The target was the HTH-type transcriptional regulator MT1864/Rv1816-like C-terminal domain-containing protein from Amnimonas aquatica.

Target sequence: MDRAYTAPVSPVEQLQAAAAEYLKFYLDYPDYFRLLAFPPEQARNAASVEMNAQIARRVDEQNERMVNALRTGMDAGLIRPADPRELATALWASWNGMISLGWRNDSLRRDPESLRKLIELATGVISAGLLLPETRAR

Starting minibinder sequence: MSRFEELAEKLENAKTPEEFEKIANEIVKLVVEEAKNILSDDDYELLVRALEQAKDFEFDFKFKGGGSSSSSSSASFAFEFLYPLFN

In silico complex, binder last:
Amino acid sequence: MDRAYTAPVSPVEQLQAAAAEYLKFYLDYPDYFRLLAFPPEQARNAASVEMNAQIARRVDEQNERMVNALRTGMDAGLIRPADPRELATALWASWNGMISLGWRNDSLRRDPESLRKLIELATGVISAGLLLPETRAR
Amino acid sequence: MSRFEELAEKLENAKTPEEFEKIANEIVKLVVEEAKNILSDDDYELLVRALEQAKDFEFDFKFKGGGSSSSSSSASFAFEFLYPLFN
């Protein structure tokens, strides 16, 4: 994710690169990803209150780079003004939901290529809603 | 300070691949021992696989430059996350 936010490319390309890096994390470490994104209920007991706070802080740190990239795009007039933290959260949550289809035990399961296409589609739709007219032409 | 917290700090400060692997294996053993009678068979199997993947991730981040950002250099994050989930 860090590399995607430093590239000198359009906002749409930046968000697509970030989505691809996030998906790559799942593809490379699927079981680790699964526990980080969707911990079992037992992990939310009282002993894990401190851990839940650490997870939230870590997620906030990761999303802070996306928040800053979105804010920079807004300051440059490329992205419509909006709450960049809410946008980053929405993208992150959307990606988690789509990736979770990768470990379903029924016909709704998605293989890696299907996940990639789905995530590209959803990220593109969200990104298109963020762009100002002159940015959207590219 | 708990035994896990001591090992996590040592892992963050590990300077060689050999030192890292030794400490990471101790952490994996600790988490597995504490989780084995708490989890369903499926969740236990998932935990075991996730710990090996977390070890590989942290190794690559620390020694292969996979997470090249200077702002996210905590080597023990994966284990700090996984240990309390099952305790």

All structures were computer models, and every effect on binding was predicted by scoring the modelled interfaces, not measured.

The A54M/F57W mutant ranked lower than the starting design, its parent. Both substitutions enlarged side chains on binder helix 3 without finding new partners: residue 54 still lay against target Y32, and residue 57 against target F25, Y29 and Y32. The binder shifted, and its A78 lost contact with Y32. This aromatic patch probably had little room for the combined bulk.

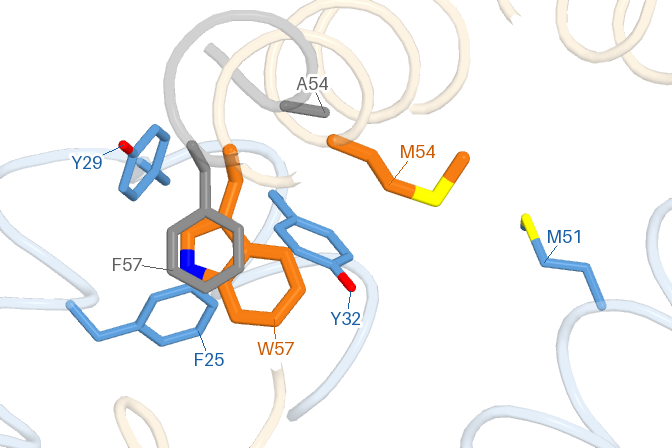
A54M/F57W near target F25, Y29, Y32 and M51, with old side chains in gray, new ones in orange and target residues in blue. Each close-up shows one of several predicted models, with close polar atoms joined by dashes; a bond that most other predictions lack is treated as absent in the text.

F81P, in binder helix 4, was predicted to be neutral. The phenylalanine had rested on target L36 and I55, whereas the proline had no consistent partner and the binder moved. Trading hydrophobic packing for a helix-breaking residue would ordinarily be costly, and the contacts did not explain the tolerance.

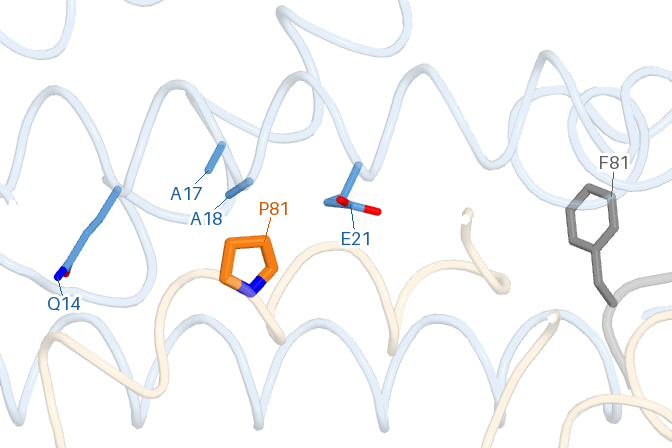
F81P near target Q14, A17, A18 and E21, with the old binder overlaid on the new pose.

Predicted affinity was about the same for I38V/L85F. Binder loop residue 38 remained peripheral, brushing target Q42, A43 and R44. On helix 4, L85 had packed against target P39, but F85 only grazed target Y22 in a shifted pose, so the larger ring found no firm seat.

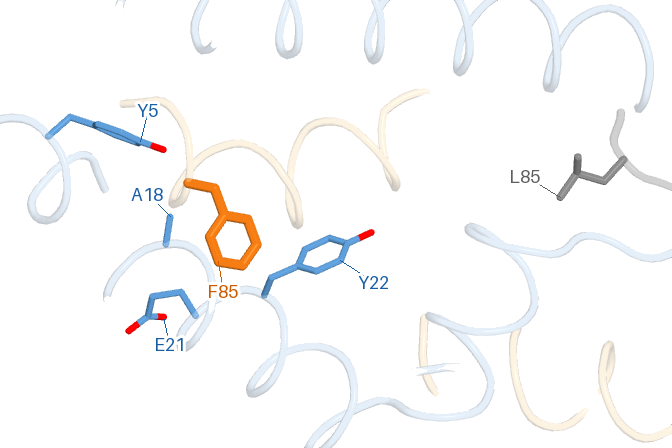
L85F near target Y5, A18, E21 and Y22, with the old binder overlaid on the new pose.

L39N/S72D was inferior by the score. Both positions were in binder loops. Residue 39 exchanged a glancing contact with target Q42 for one with R44, and residue 72 had no steady partner before or after. The pose changed, but these sparse contacts gave no clear cause for the decline.

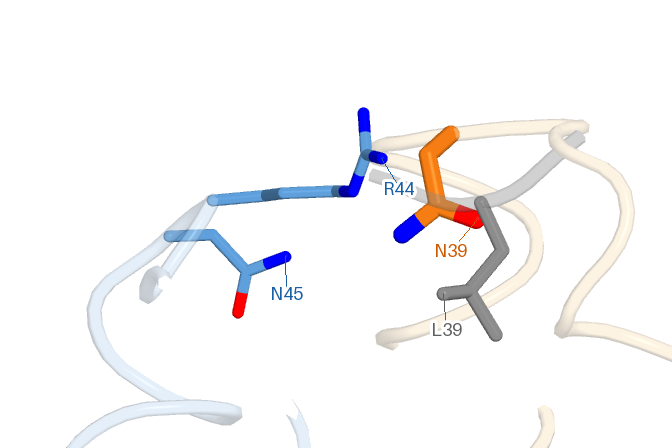
L39N near target R44 and N45, with the old binder overlaid on the new pose.

L30E/E80R ranked level with the parent. Residue 30, on binder helix 2, did not engage the target in either form. On helix 4, the arginine lost the slight contacts of E80 with target M51 and Q54, while binder F77 gained packing on Q54. The starting design remained the parent.

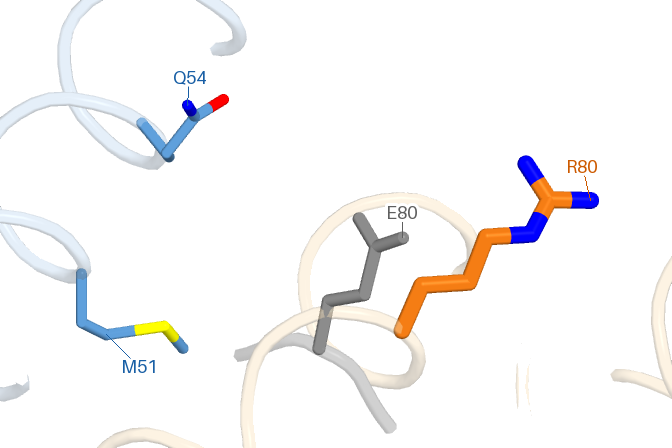
E80R near target M51 and Q54.

Q53Y/L85V was expected to reduce affinity sharply. In the parent, Q53 on binder helix 3 packed against target Y29 and D31 and hydrogen-bonded to the D31 side chain and the backbone of D31 and Y32. Tyrosine could hardly reproduce that amide geometry, and valine shortened the side chain that had reached target P39. The mutant could not be placed reliably, so neither explanation could be checked.

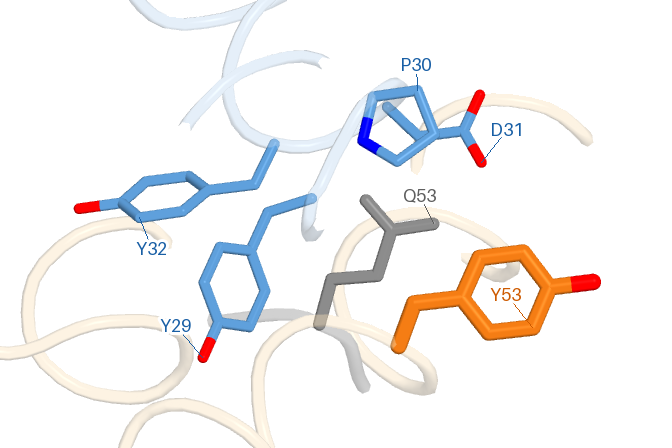
Q53Y near target Y29, P30, D31 and Y32, with the mutant overlaid on the parent's pose.

A50R/Q53T also ranked far lower, and its position on the target was again uncertain. Binder A50 had sat against target D31 and L35, where arginine may have been too large, and threonine was probably too short to make the glutamine's hydrogen bonds. Replacing Q53 was common to this mutant and the previous one, although neither isolated it.

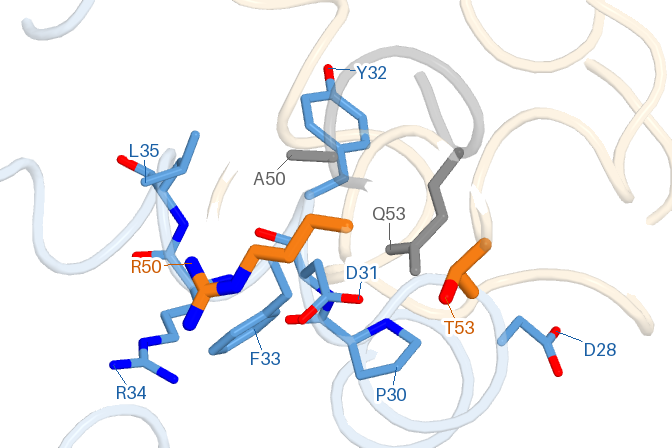
A50R/Q53T near target D28 and P30 through L35, with the mutant overlaid on the parent's pose.

P84M left predicted affinity essentially unchanged. The methionine on binder helix 4 packed on target M51 just as the proline had, and binder Q53 additionally touched target P30. A flexible hydrophobic side chain apparently did the same job as the proline.

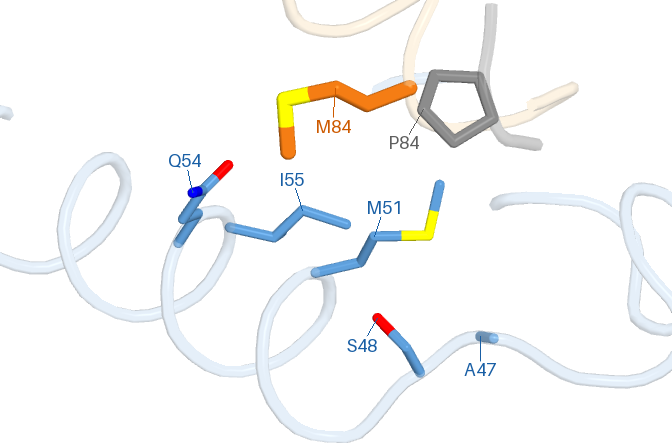
P84M near target A47, S48, M51, Q54 and I55.

S72T was likewise predicted to be neutral. The serine in this binder loop had no regular partner, and threonine only skimmed target R58 and E61, presumably too lightly to matter.

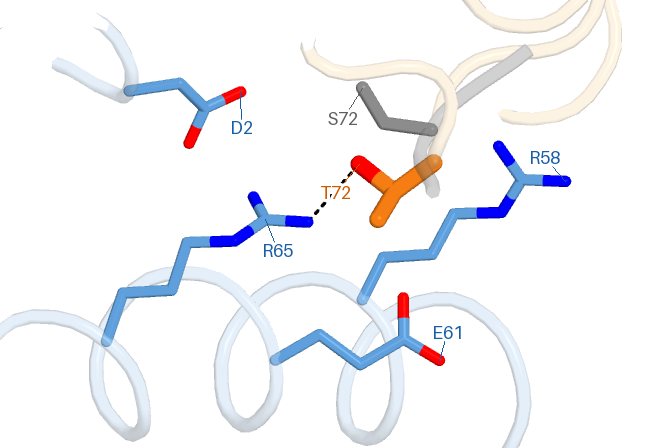
S72T near target D2, R58, E61 and R65.

Q53E was predicted to be deleterious. Glutamate retained the packing on target Y29 and D31, added P30, and still hydrogen-bonded to the backbone of D31 and Y32. However, it lost the bond to the D31 side chain and put a negative charge beside that carboxylate. Because the shape barely changed, this single substitution suggested that the site favored a neutral amide able to both donate and accept hydrogen bonds.

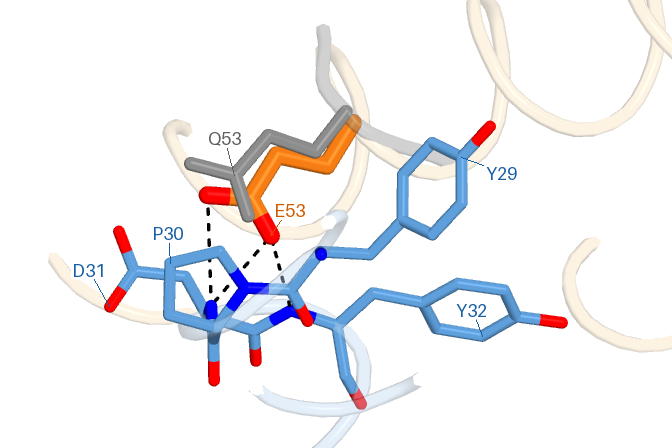
Q53E near target Y29, P30, D31 and Y32.

P84Y was superior by the score and became the new parent. Where proline had packed on target M51, the tyrosine made a backbone hydrogen bond to target S48. Binder Q53, F77 and L85 gained packing on target P30, M51 and L35, respectively, while binder A50 lost contact with L35. Removing proline frees a backbone NH, but methionine had done that without predicted benefit. The gain therefore seemed to involve the tyrosine itself, perhaps through how it seated helix 4.

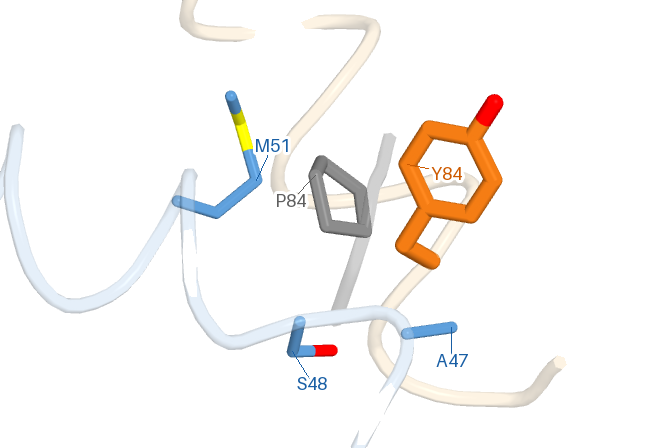
P84Y near target A47, S48 and M51.

On this parent, predicted affinity was much lower for I38K/A75V. Neither binder loop position had held a steady contact, and V75 made none. K38 formed a backbone hydrogen bond to target N45, and in the shifted pose binder D43 and A50 packed on target P40 and L35. Meanwhile, binder F77 and E80 left target M51, and binder L82 left L35. The new contacts apparently could not compensate for loosening helix 4.

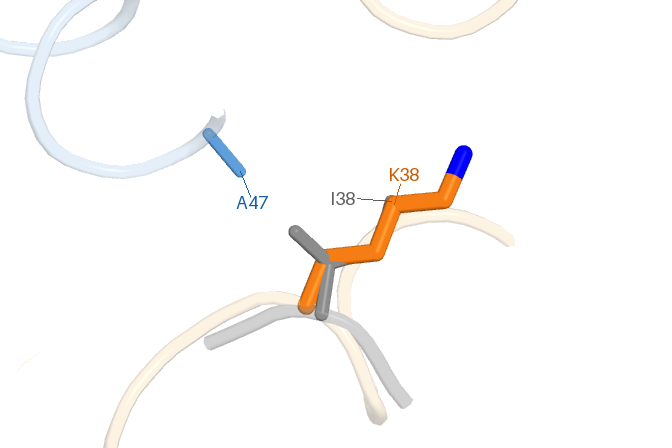
I38K near target A47, with the old binder overlaid on the new pose.

A78S/E80R was expected to enhance affinity and was carried forward along with P84Y. On binder helix 4, S78 preserved the alanine's packing against target Y32 and added a hydrogen bond to it, and binder L82 also came to rest on that ring. R80 packed on target M51, as E80 had in this parent. A small hydroxyl group beside the tyrosine was a plausible source of the gain, especially as E80R had been part of a neutral pair earlier, but neither substitution was tested alone.

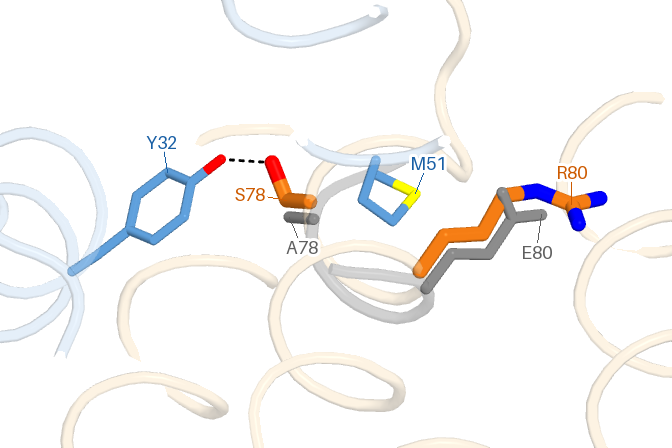
A78S/E80R near target Y32 and M51.

D60K ranked about the same as this new parent. On binder helix 3, the aspartate's hydrogen bond to target Y29 gave way to a faint lysine contact, and binder Q53 lost touch with target P30. Binder D56, a turn away, now packed against Y29 and hydrogen-bonded to it, which may have offset the loss.

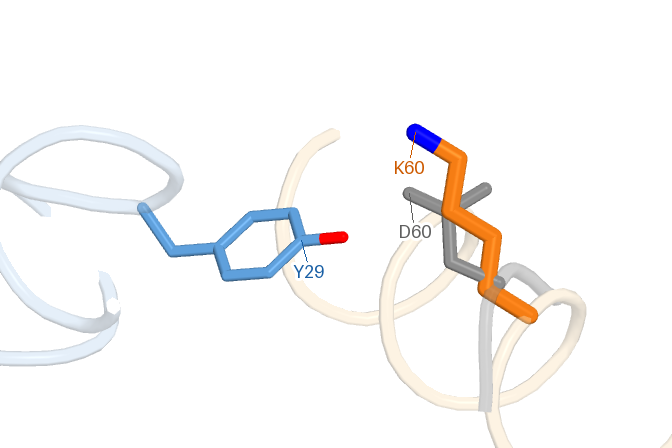
D60K near target Y29.

E52K/N87Q was predicted to be neutral. Residue 52, on binder helix 3, had no stable target contact with either charge. At the binder's C-terminus, N87 had made a backbone hydrogen bond to target N45, whereas Q87 merely brushed R44 and N45.

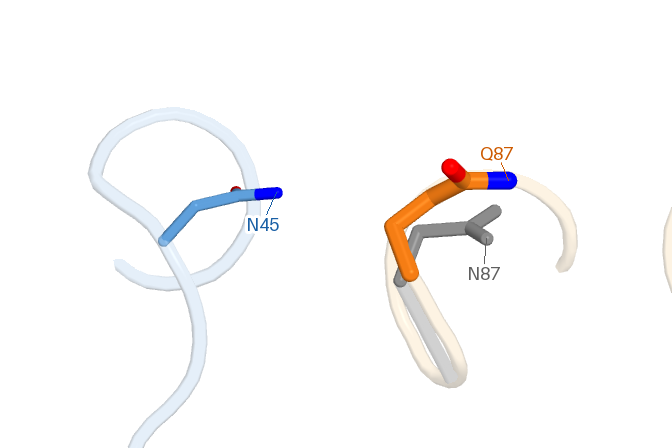
N87Q, from the E52K/N87Q mutant, near target N45.

N87Q alone made no appreciable difference to predicted affinity either. The backbone bond again disappeared, leaving light contact with target A43 and N45. This terminal interaction with a target loop seemed to contribute little.

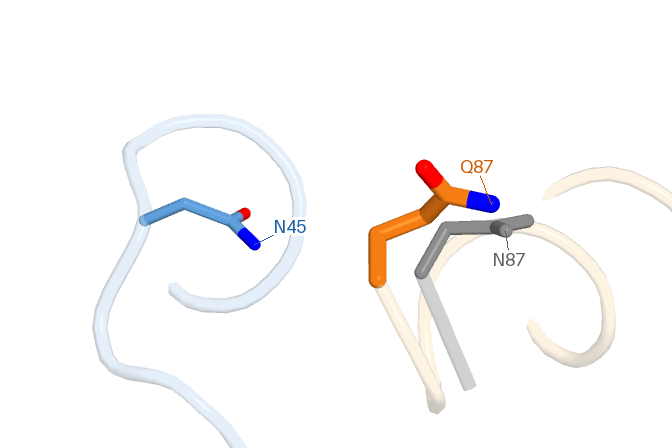
N87Q near target N45.

F77Y ranked lower. On binder helix 4, F77 had packed against target M51, Q54 and R58. Tyrosine kept Q54 and R58 but lost M51, and binder N87 lost its bond to target N45. Since that bond had appeared dispensable, the likelier cause was a hydroxyl group that made no hydrogen bond to the target and drew the ring away from the methionine.

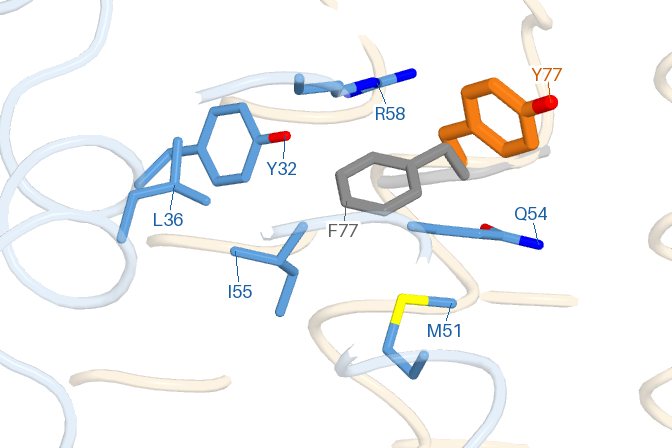
F77Y near target Y32, L36, M51, Q54, I55 and R58.

I38K/F81Y was neither superior nor inferior by the score. Binder residue 38 had no steady partner in either form. Y81 kept the phenylalanine's packing on target L35, L36 and I55 and added a hydrogen bond to the L35 backbone, while binder R80 lost target M51. Here the hydroxyl found a partner, though with no net predicted gain. The tolerance of I38K cast some suspicion on A75V in the earlier pair, but the parents differed.

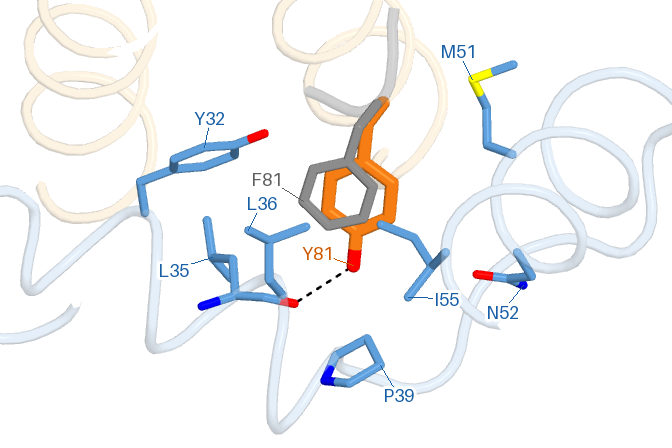
F81Y near target Y32, L35, L36, P39, M51, N52 and I55.

A8V/N87Q ranked alongside the parent. Residue 8, on binder helix 1, stayed out of the interface, and Q87 once more replaced the backbone bond to target N45 with a marginal contact.

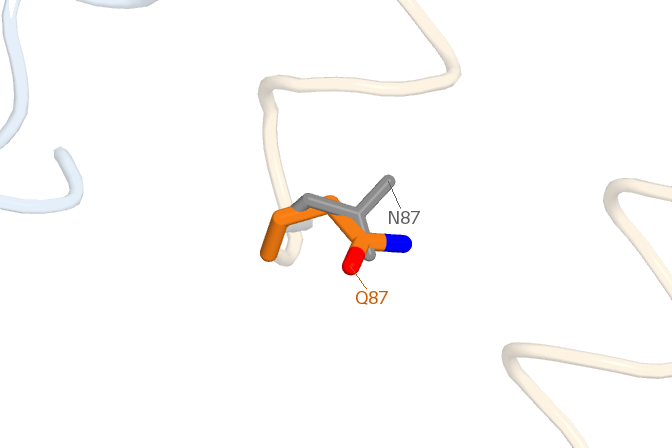
N87Q, from the A8V/N87Q mutant, with no target residue close enough to be drawn.

The best design overall was thus A78S/E80R/P84Y, which ranked higher than the start and had a confidently modelled interface.

Final sequence: MSRFEELAEKLENAKTPEEFEKIANEIVKLVVEEAKNILSDDDYELLVRALEQAKDFEFDFKFKGGGSSSSSSSASFSFRFLYYLFN

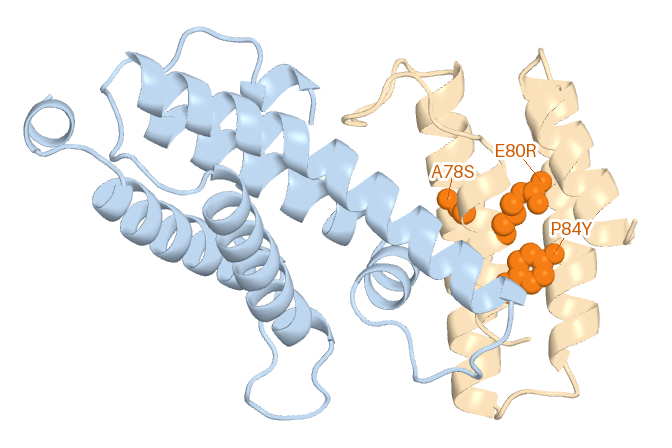
The final complex, with the target in pale blue, the binder in pale orange and the side chains that differ from the start as orange spheres.

Taken together, the predictions favored a binder that met this target with helices 3 and 4. On helix 3, the clearest preference was for the neutral amide of Q53 against target D31 and the D31 and Y32 backbone. Around it, small A50 and A54 lay against target Y32, and F57 covered the aromatic patch of target F25, Y29 and Y32. Binder L46 packed on target D31, R34 and L35, and R49 formed a salt bridge with D31, though neither was varied.

On helix 4, the predictions favored phenylalanine at 77 and tyrosine at 84, both of which finished against target M51, together with the pairing of a small hydrogen-bonding S78 at target Y32 and R80 at M51. Binder F81, L82 and L85 supplied hydrophobic cover around target L35, with position 81 notably tolerant. The predictions argued against a negative charge at 53, a hydroxyl on the ring at 77, and combined extra bulk at 54 and 57. Pairs that replaced Q53 or pulled helix 4 off target M51 and L35 fared worst, and changes to the loops and C-terminus brought no predicted benefit.